Student: The target is limonene-1,2-epoxide hydrolase from Sphingomonadales, or possibly one domain of it. What kind of site does this 71-residue minibinder face?

Target sequence: MSQLTARQVVEAFFSDWETGFVGSFEKWIAEDAVWQNTGMPDVAGKPAIMEHLRKYNDITNMPYGRVEMINIMSEGDTVLTERIDHLWGEGPERHSVKIMGALQARDGKIVRYSDYLDIRAFEPEKFEDA

Starting binder: MRTFEEIIKALSPKQKKIFDDALEKVSKGDSKDKLDIAYEAMKALKEDTDISNFSSKELRALFYYILYLFR

Tutor: The binder's third and fourth helices meet a patch of helices and loops. There the target offers nonpolar side chains, including Met40, Ile59, Ile119 and Phe122, alongside the charged Lys55, Asp58 and Glu93. All structures and outcomes here are computed predictions, plausible but untested by experiment.

Student: The first trial puts Tyr64Phe into the binder. Is it an upgrade?

Tutor: No, it is predicted to be more of a sidegrade. This fourth-helix ring loses its hydrogen bond to target Tyr56 but stays against Tyr56, Phe122 and Phe127, and adds Thr60. The hydroxyl seems dispensable. The starting design stays.

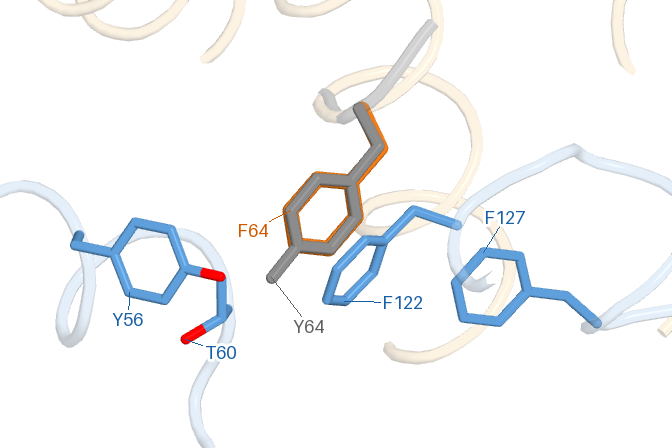
Tyr64Phe beside target Tyr56, Thr60, Phe122 and Phe127, with the old side chain gray, the new one orange and target residues blue. In every panel, a dashed line is a polar contact in that particular model; the description keeps to bonds found in a majority of the models.

Student: With Lys34Phe, would the complex be more or less stable?

Tutor: About equally stable in the model, so it is not kept. This third-helix position trades a hydrogen bond to the target's Gly39 backbone for contact with Pro41. The new packing may offset the lost bond.

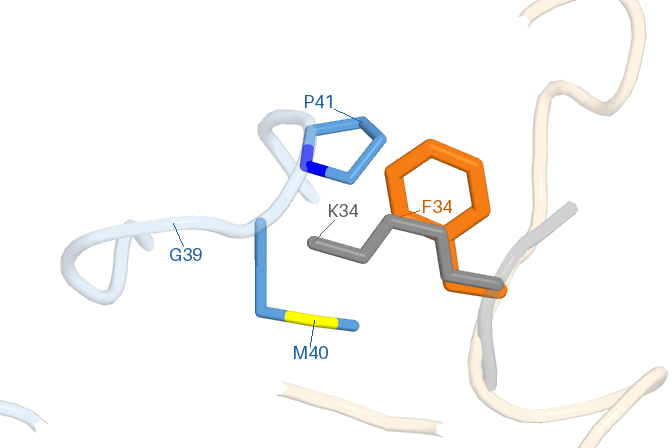
Lys34Phe beside target Gly39, Met40 and Pro41.

Student: How does Leu67Pro change affinity?

Tutor: It is predicted to lower it sharply. Proline still touches target Met40, as leucine does, but binder Lys34 loses its bond to target Gly39. Proline lacks a backbone hydrogen-bond donor and probably disturbs the fourth helix.

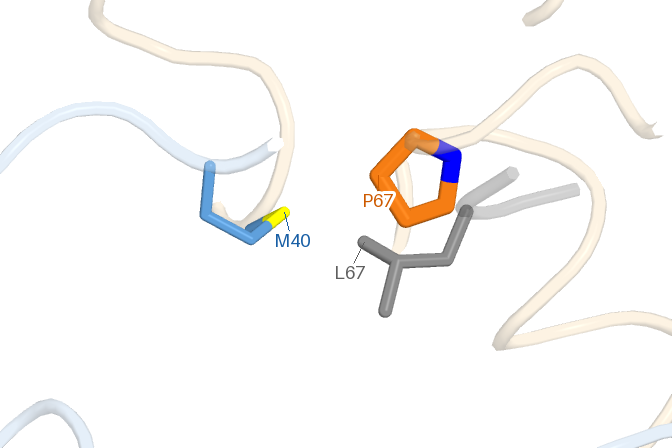
Leu67Pro beside target Met40.

Student: Does Met42Phe make the binder stick better?

Tutor: Yes, predicted binding improves, making this the best design so far. Both side chains reach from the third helix to target Ile59, but the ring may offer a broader, firmer surface. Binder Leu35 also gains target Lys55 and Tyr56, and binder Arg60 gains Ile59, though some contacts with target Pro124 and Phe127 go.

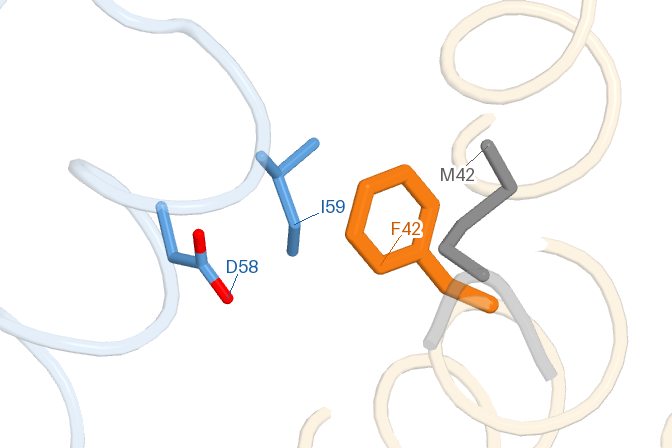
Met42Phe beside target Asp58 and Ile59.

Student: Should I prioritize Asp33His + Leu35Tyr?

Tutor: Yes, computed binding rises, and both join Phe42 in the best design so far. Binder position 33 gives up a hydrogen bond to target His52 and makes no lasting contact. At 35, tyrosine keeps target His52 and Lys55, leaves Tyr56, and reaches Met40 and Ile59. That wider coverage could explain the gain, but neither mutation is tried alone.

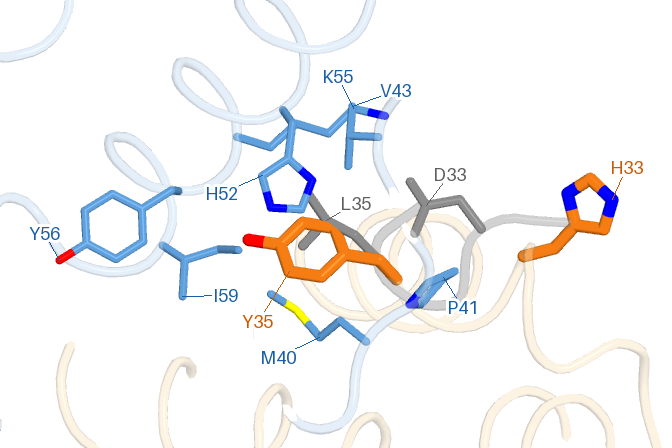
Asp33His + Leu35Tyr with target Met40, His52, Lys55, Tyr56 and Ile59.

Student: Is Arg60Asn an upgrade on that design?

Tutor: No, it is a large predicted downgrade. From the fourth helix, arginine lies against target Ile59, Thr60 and Phe127 and forms a salt bridge with Glu93. Short, neutral asparagine keeps only Ile59, suggesting that reach and charge matter here.

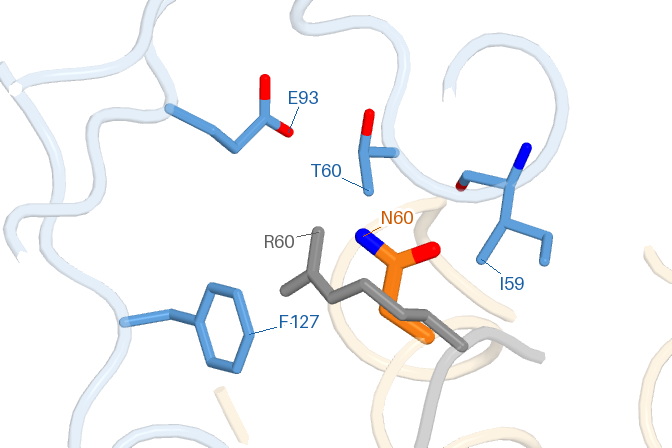
Arg60Asn beside target Ile59, Thr60, Glu93 and Phe127.

Student: Would Lys43Met make the complex more or less stable?

Tutor: Modelled stability is about the same, so lysine stays. Methionine makes no lasting contact, and binder positions 43 and 46 both lose salt bridges to target Asp58. Those pairs apparently add little, perhaps because water competes for the charges.

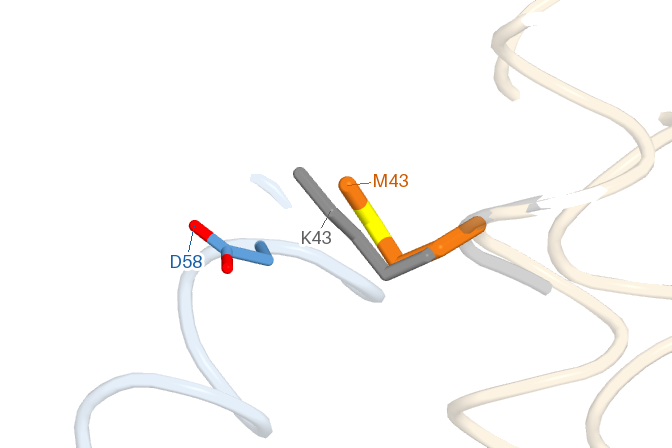
Lys43Met beside target Asp58.

Student: What does Tyr35Asn do to affinity?

Tutor: Predicted affinity falls steeply. Asparagine keeps target His52 and forms a hydrogen bond with Tyr56, but abandons Met40, Lys55 and Ile59. A new polar bond seems a poor substitute for the ring's broad packing.

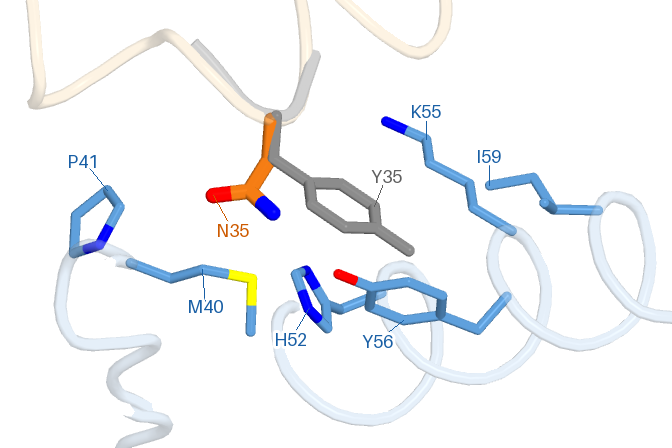
Tyr35Asn beside target Met40, His52, Lys55, Tyr56 and Ile59.

Student: Does Tyr39Phe + Phe42Met help the binder stick?

Tutor: No, predicted binding worsens. On the third helix, position 39 loses its hydrogen bond and packing with target Asp58, keeping Lys55 and Ile59 while adding His52 and Tyr56. Methionine at 42 keeps only Ile59. Undoing the earlier gain at 42 probably contributes, so the hydroxyl's own worth is unclear.

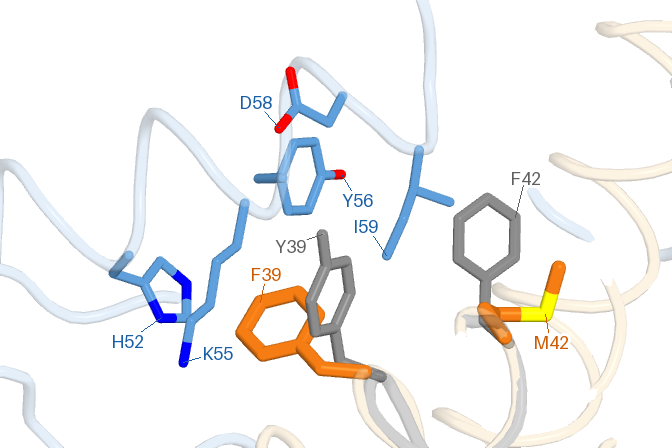
Tyr39Phe + Phe42Met beside target His52, Lys55, Tyr56, Asp58 and Ile59.

Student: Does Tyr39Gln + Arg60Trp deserve priority?

Tutor: No, expected binding drops greatly. The model cannot place this binder reliably, so there are no new contacts to interpret. Removing both the ring against target Ile59 and the charge facing Glu93 is a plausible cause, but their effects cannot be separated.

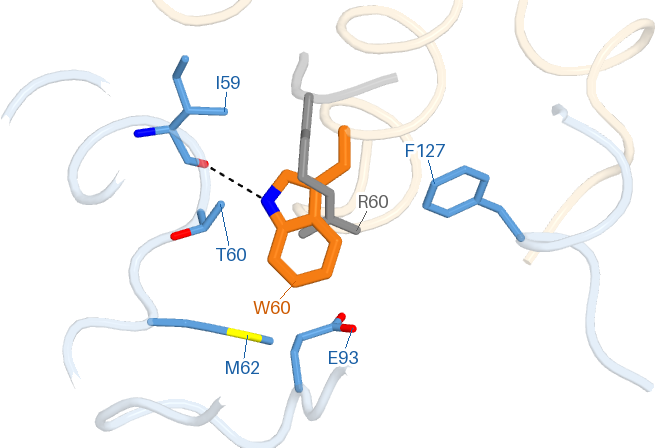
Arg60Trp with target Ile59, Thr60, Met62, Glu93 and Phe127.

Student: Is Lys34Leu an upgrade?

Tutor: No, a predicted downgrade. Lysine bonds to the target's Gly39 backbone and rests against Pro41, while leucine holds neither. Phenylalanine, tolerated in the starting design, does touch Pro41, so some hold on this loop may be what counts.

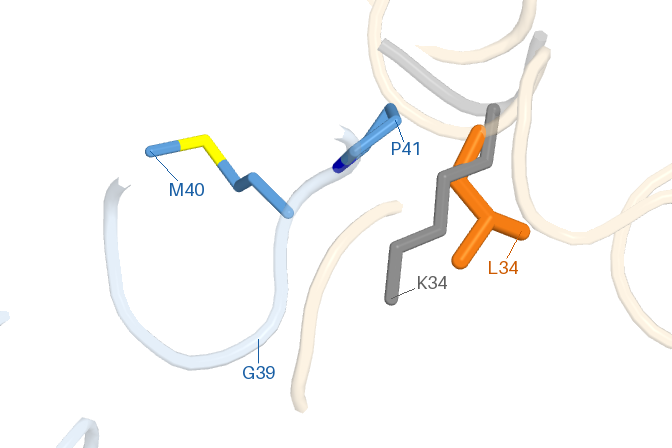
Lys34Leu beside target Gly39, Met40 and Pro41.

Student: Would the complex be more or less stable with Met1Gly?

Tutor: About equally stable, by prediction. The binder's first residue lets go of target Pro124, but a contact from a presumably mobile chain end may be worth little. Methionine stays.

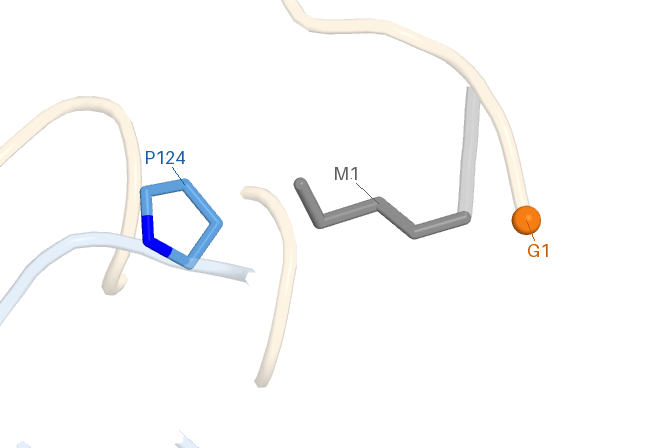
Met1Gly beside target Pro124.

Student: How does Tyr64Phe change affinity in the best design so far?

Tutor: It is again expected to leave it about unchanged, and is not kept. Either ring rests on target Phe122, and here the hydroxyl has no bond to the target to lose.

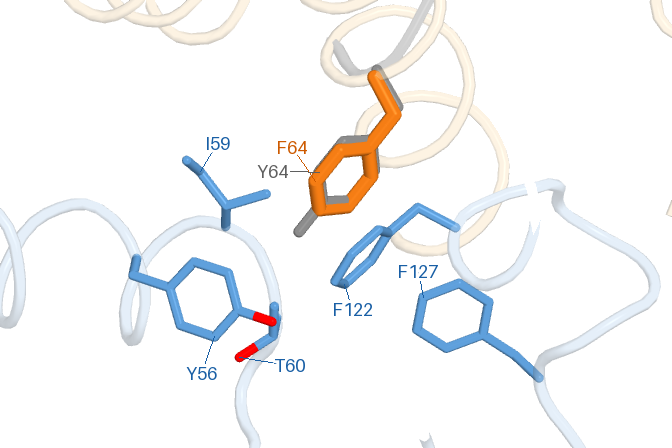
Tyr64Phe with target Tyr56, Ile59, Thr60, Phe122 and Phe127.

Student: Does the binder stick better with Tyr39Asp + Phe42Val?

Tutor: No, modelled binding is far worse. Aspartate keeps only target Ile59, valine has no stable contact, and the binder's salt bridges to target Asp58 disappear. Two rings are gone, and the new negative charge may repel Asp58, so either mutation could be responsible.

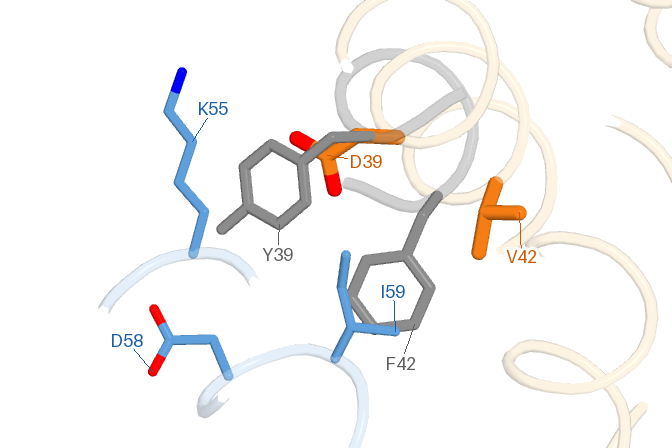
Tyr39Asp + Phe42Val beside target Lys55, Asp58 and Ile59.

Student: Should I prioritize Asp36Glu?

Tutor: There is no particular reason to, as predicted binding hardly moves. The third-helix aspartate forms a salt bridge with target Lys55, which the longer glutamate only grazes. That exact pairing seems unnecessary, at least with the charge preserved. Aspartate stays.

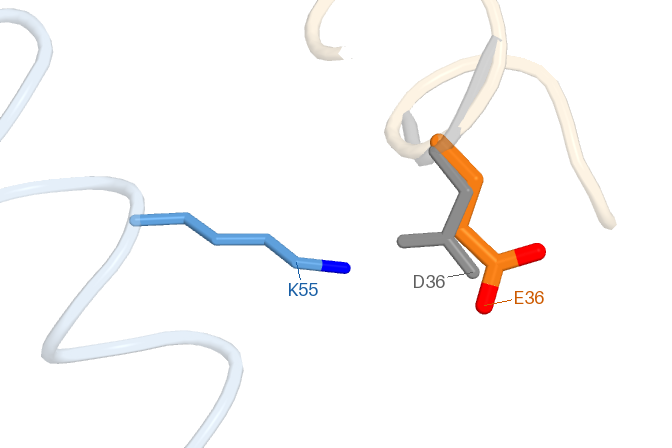
Asp36Glu beside target Lys55.

Student: Is Tyr35Ser an upgrade?

Tutor: No, a large downgrade in the model. Tyrosine spans target Met40, His52, Lys55 and Ile59, whereas serine just brushes the first two. Like asparagine, it appears too small and polar to cover this patch.

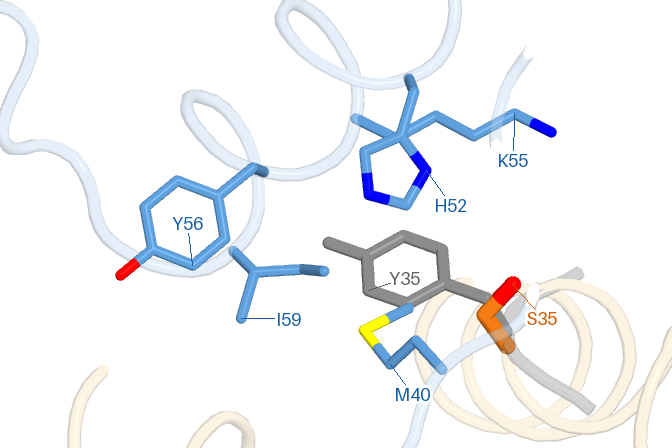
Tyr35Ser beside target Met40, His52, Lys55, Tyr56 and Ile59.

Student: Would Arg60His leave the complex more or less stable?

Tutor: Much less stable, by prediction. Histidine keeps target Ile59 and Thr60 and even bonds to the Ile59 backbone, but loses Phe127 and the Glu93 salt bridge. Shorter and mostly uncharged, it probably shares asparagine's limitations here.

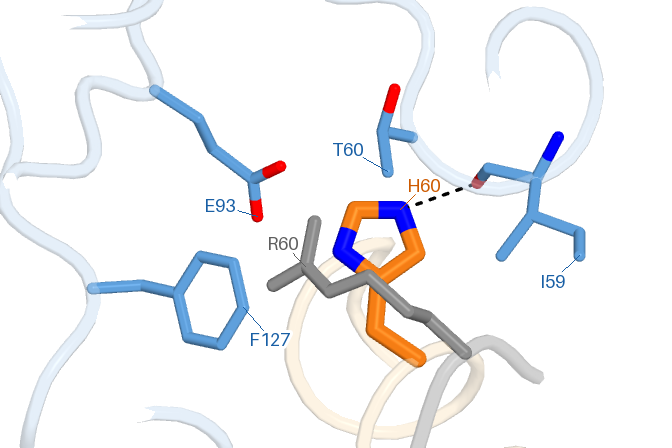
Arg60His beside target Ile59, Thr60, Glu93 and Phe127.

Student: How does Asp36Pro + Tyr68Trp change affinity?

Tutor: Computed affinity falls a long way. Proline removes the salt bridge to target Lys55 and may distort the third helix. On the fourth, tryptophan keeps target Ile119 and Phe122 but loses Gly39 and Met40, and binder Lys34 loses its bond to Gly39. This trial cannot divide the blame.

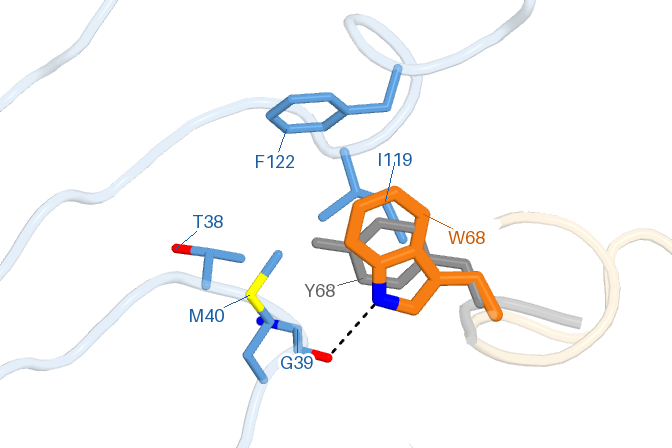
Tyr68Trp beside target Thr38, Gly39, Met40, Ile119 and Phe122.

Student: Does Tyr68Phe make the binder stick better?

Tutor: Yes, predicted binding improves, and the mutation is kept. Both rings touch target Gly39, Met40, Ile119 and Phe122, so the contacts do not explain the gain. Possibly phenylalanine avoids the cost of stripping water from a hydroxyl in a largely nonpolar spot.

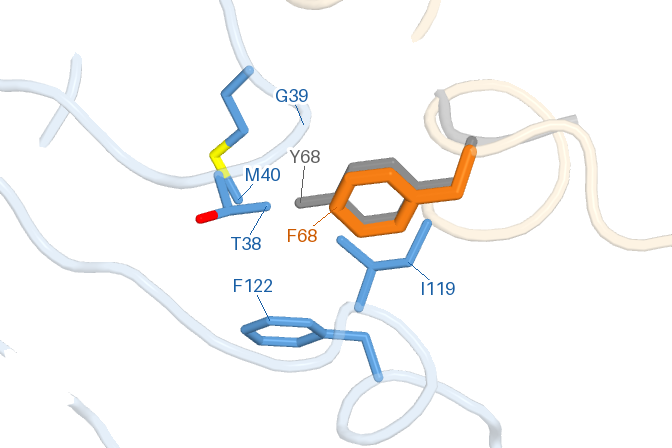
Tyr68Phe beside target Thr38, Gly39, Met40, Ile119 and Phe122.

Student: Which design is best overall?

Tutor: The one carrying Asp33His + Leu35Tyr + Met42Phe + Tyr68Phe. It is predicted to bind far better than the start, and its interface is modelled with confidence.

Final binder: MRTFEEIIKALSPKQKKIFDDALEKVSKGDSKHKYDIAYEAFKALKEDTDISNFSSKELRALFYYILFLFR

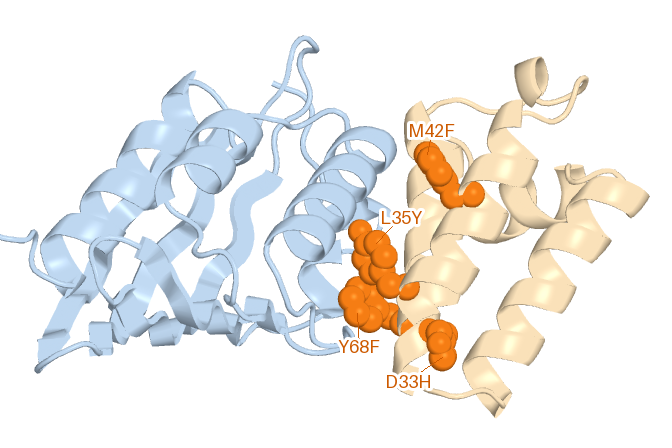
The whole final complex, with the target pale blue, the binder pale orange and side chains that differ from the start as orange spheres.

Student: So what does this target want from a binder?

Tutor: The predictions favor aromatic side chains gathered around target Ile59: tyrosine at binder position 35, phenylalanine at 42 and probably tyrosine at 39, which is never changed alone. They also favor long, positive arginine at 60 to reach target Glu93, phenylalanine at 68 against target Met40, Ile119 and Phe122, and a residue at 34 that holds the target's loop at Gly39 or Pro41.

Binder positions 1, 36, 43 and 64 tolerate the single mutations tried there. The predictions argue against small polar residues at 35, shorter neutral ones at 60, leucine at 34, removing the rings at 39 and 42 together, and proline in the contacting helices, most clearly at 67.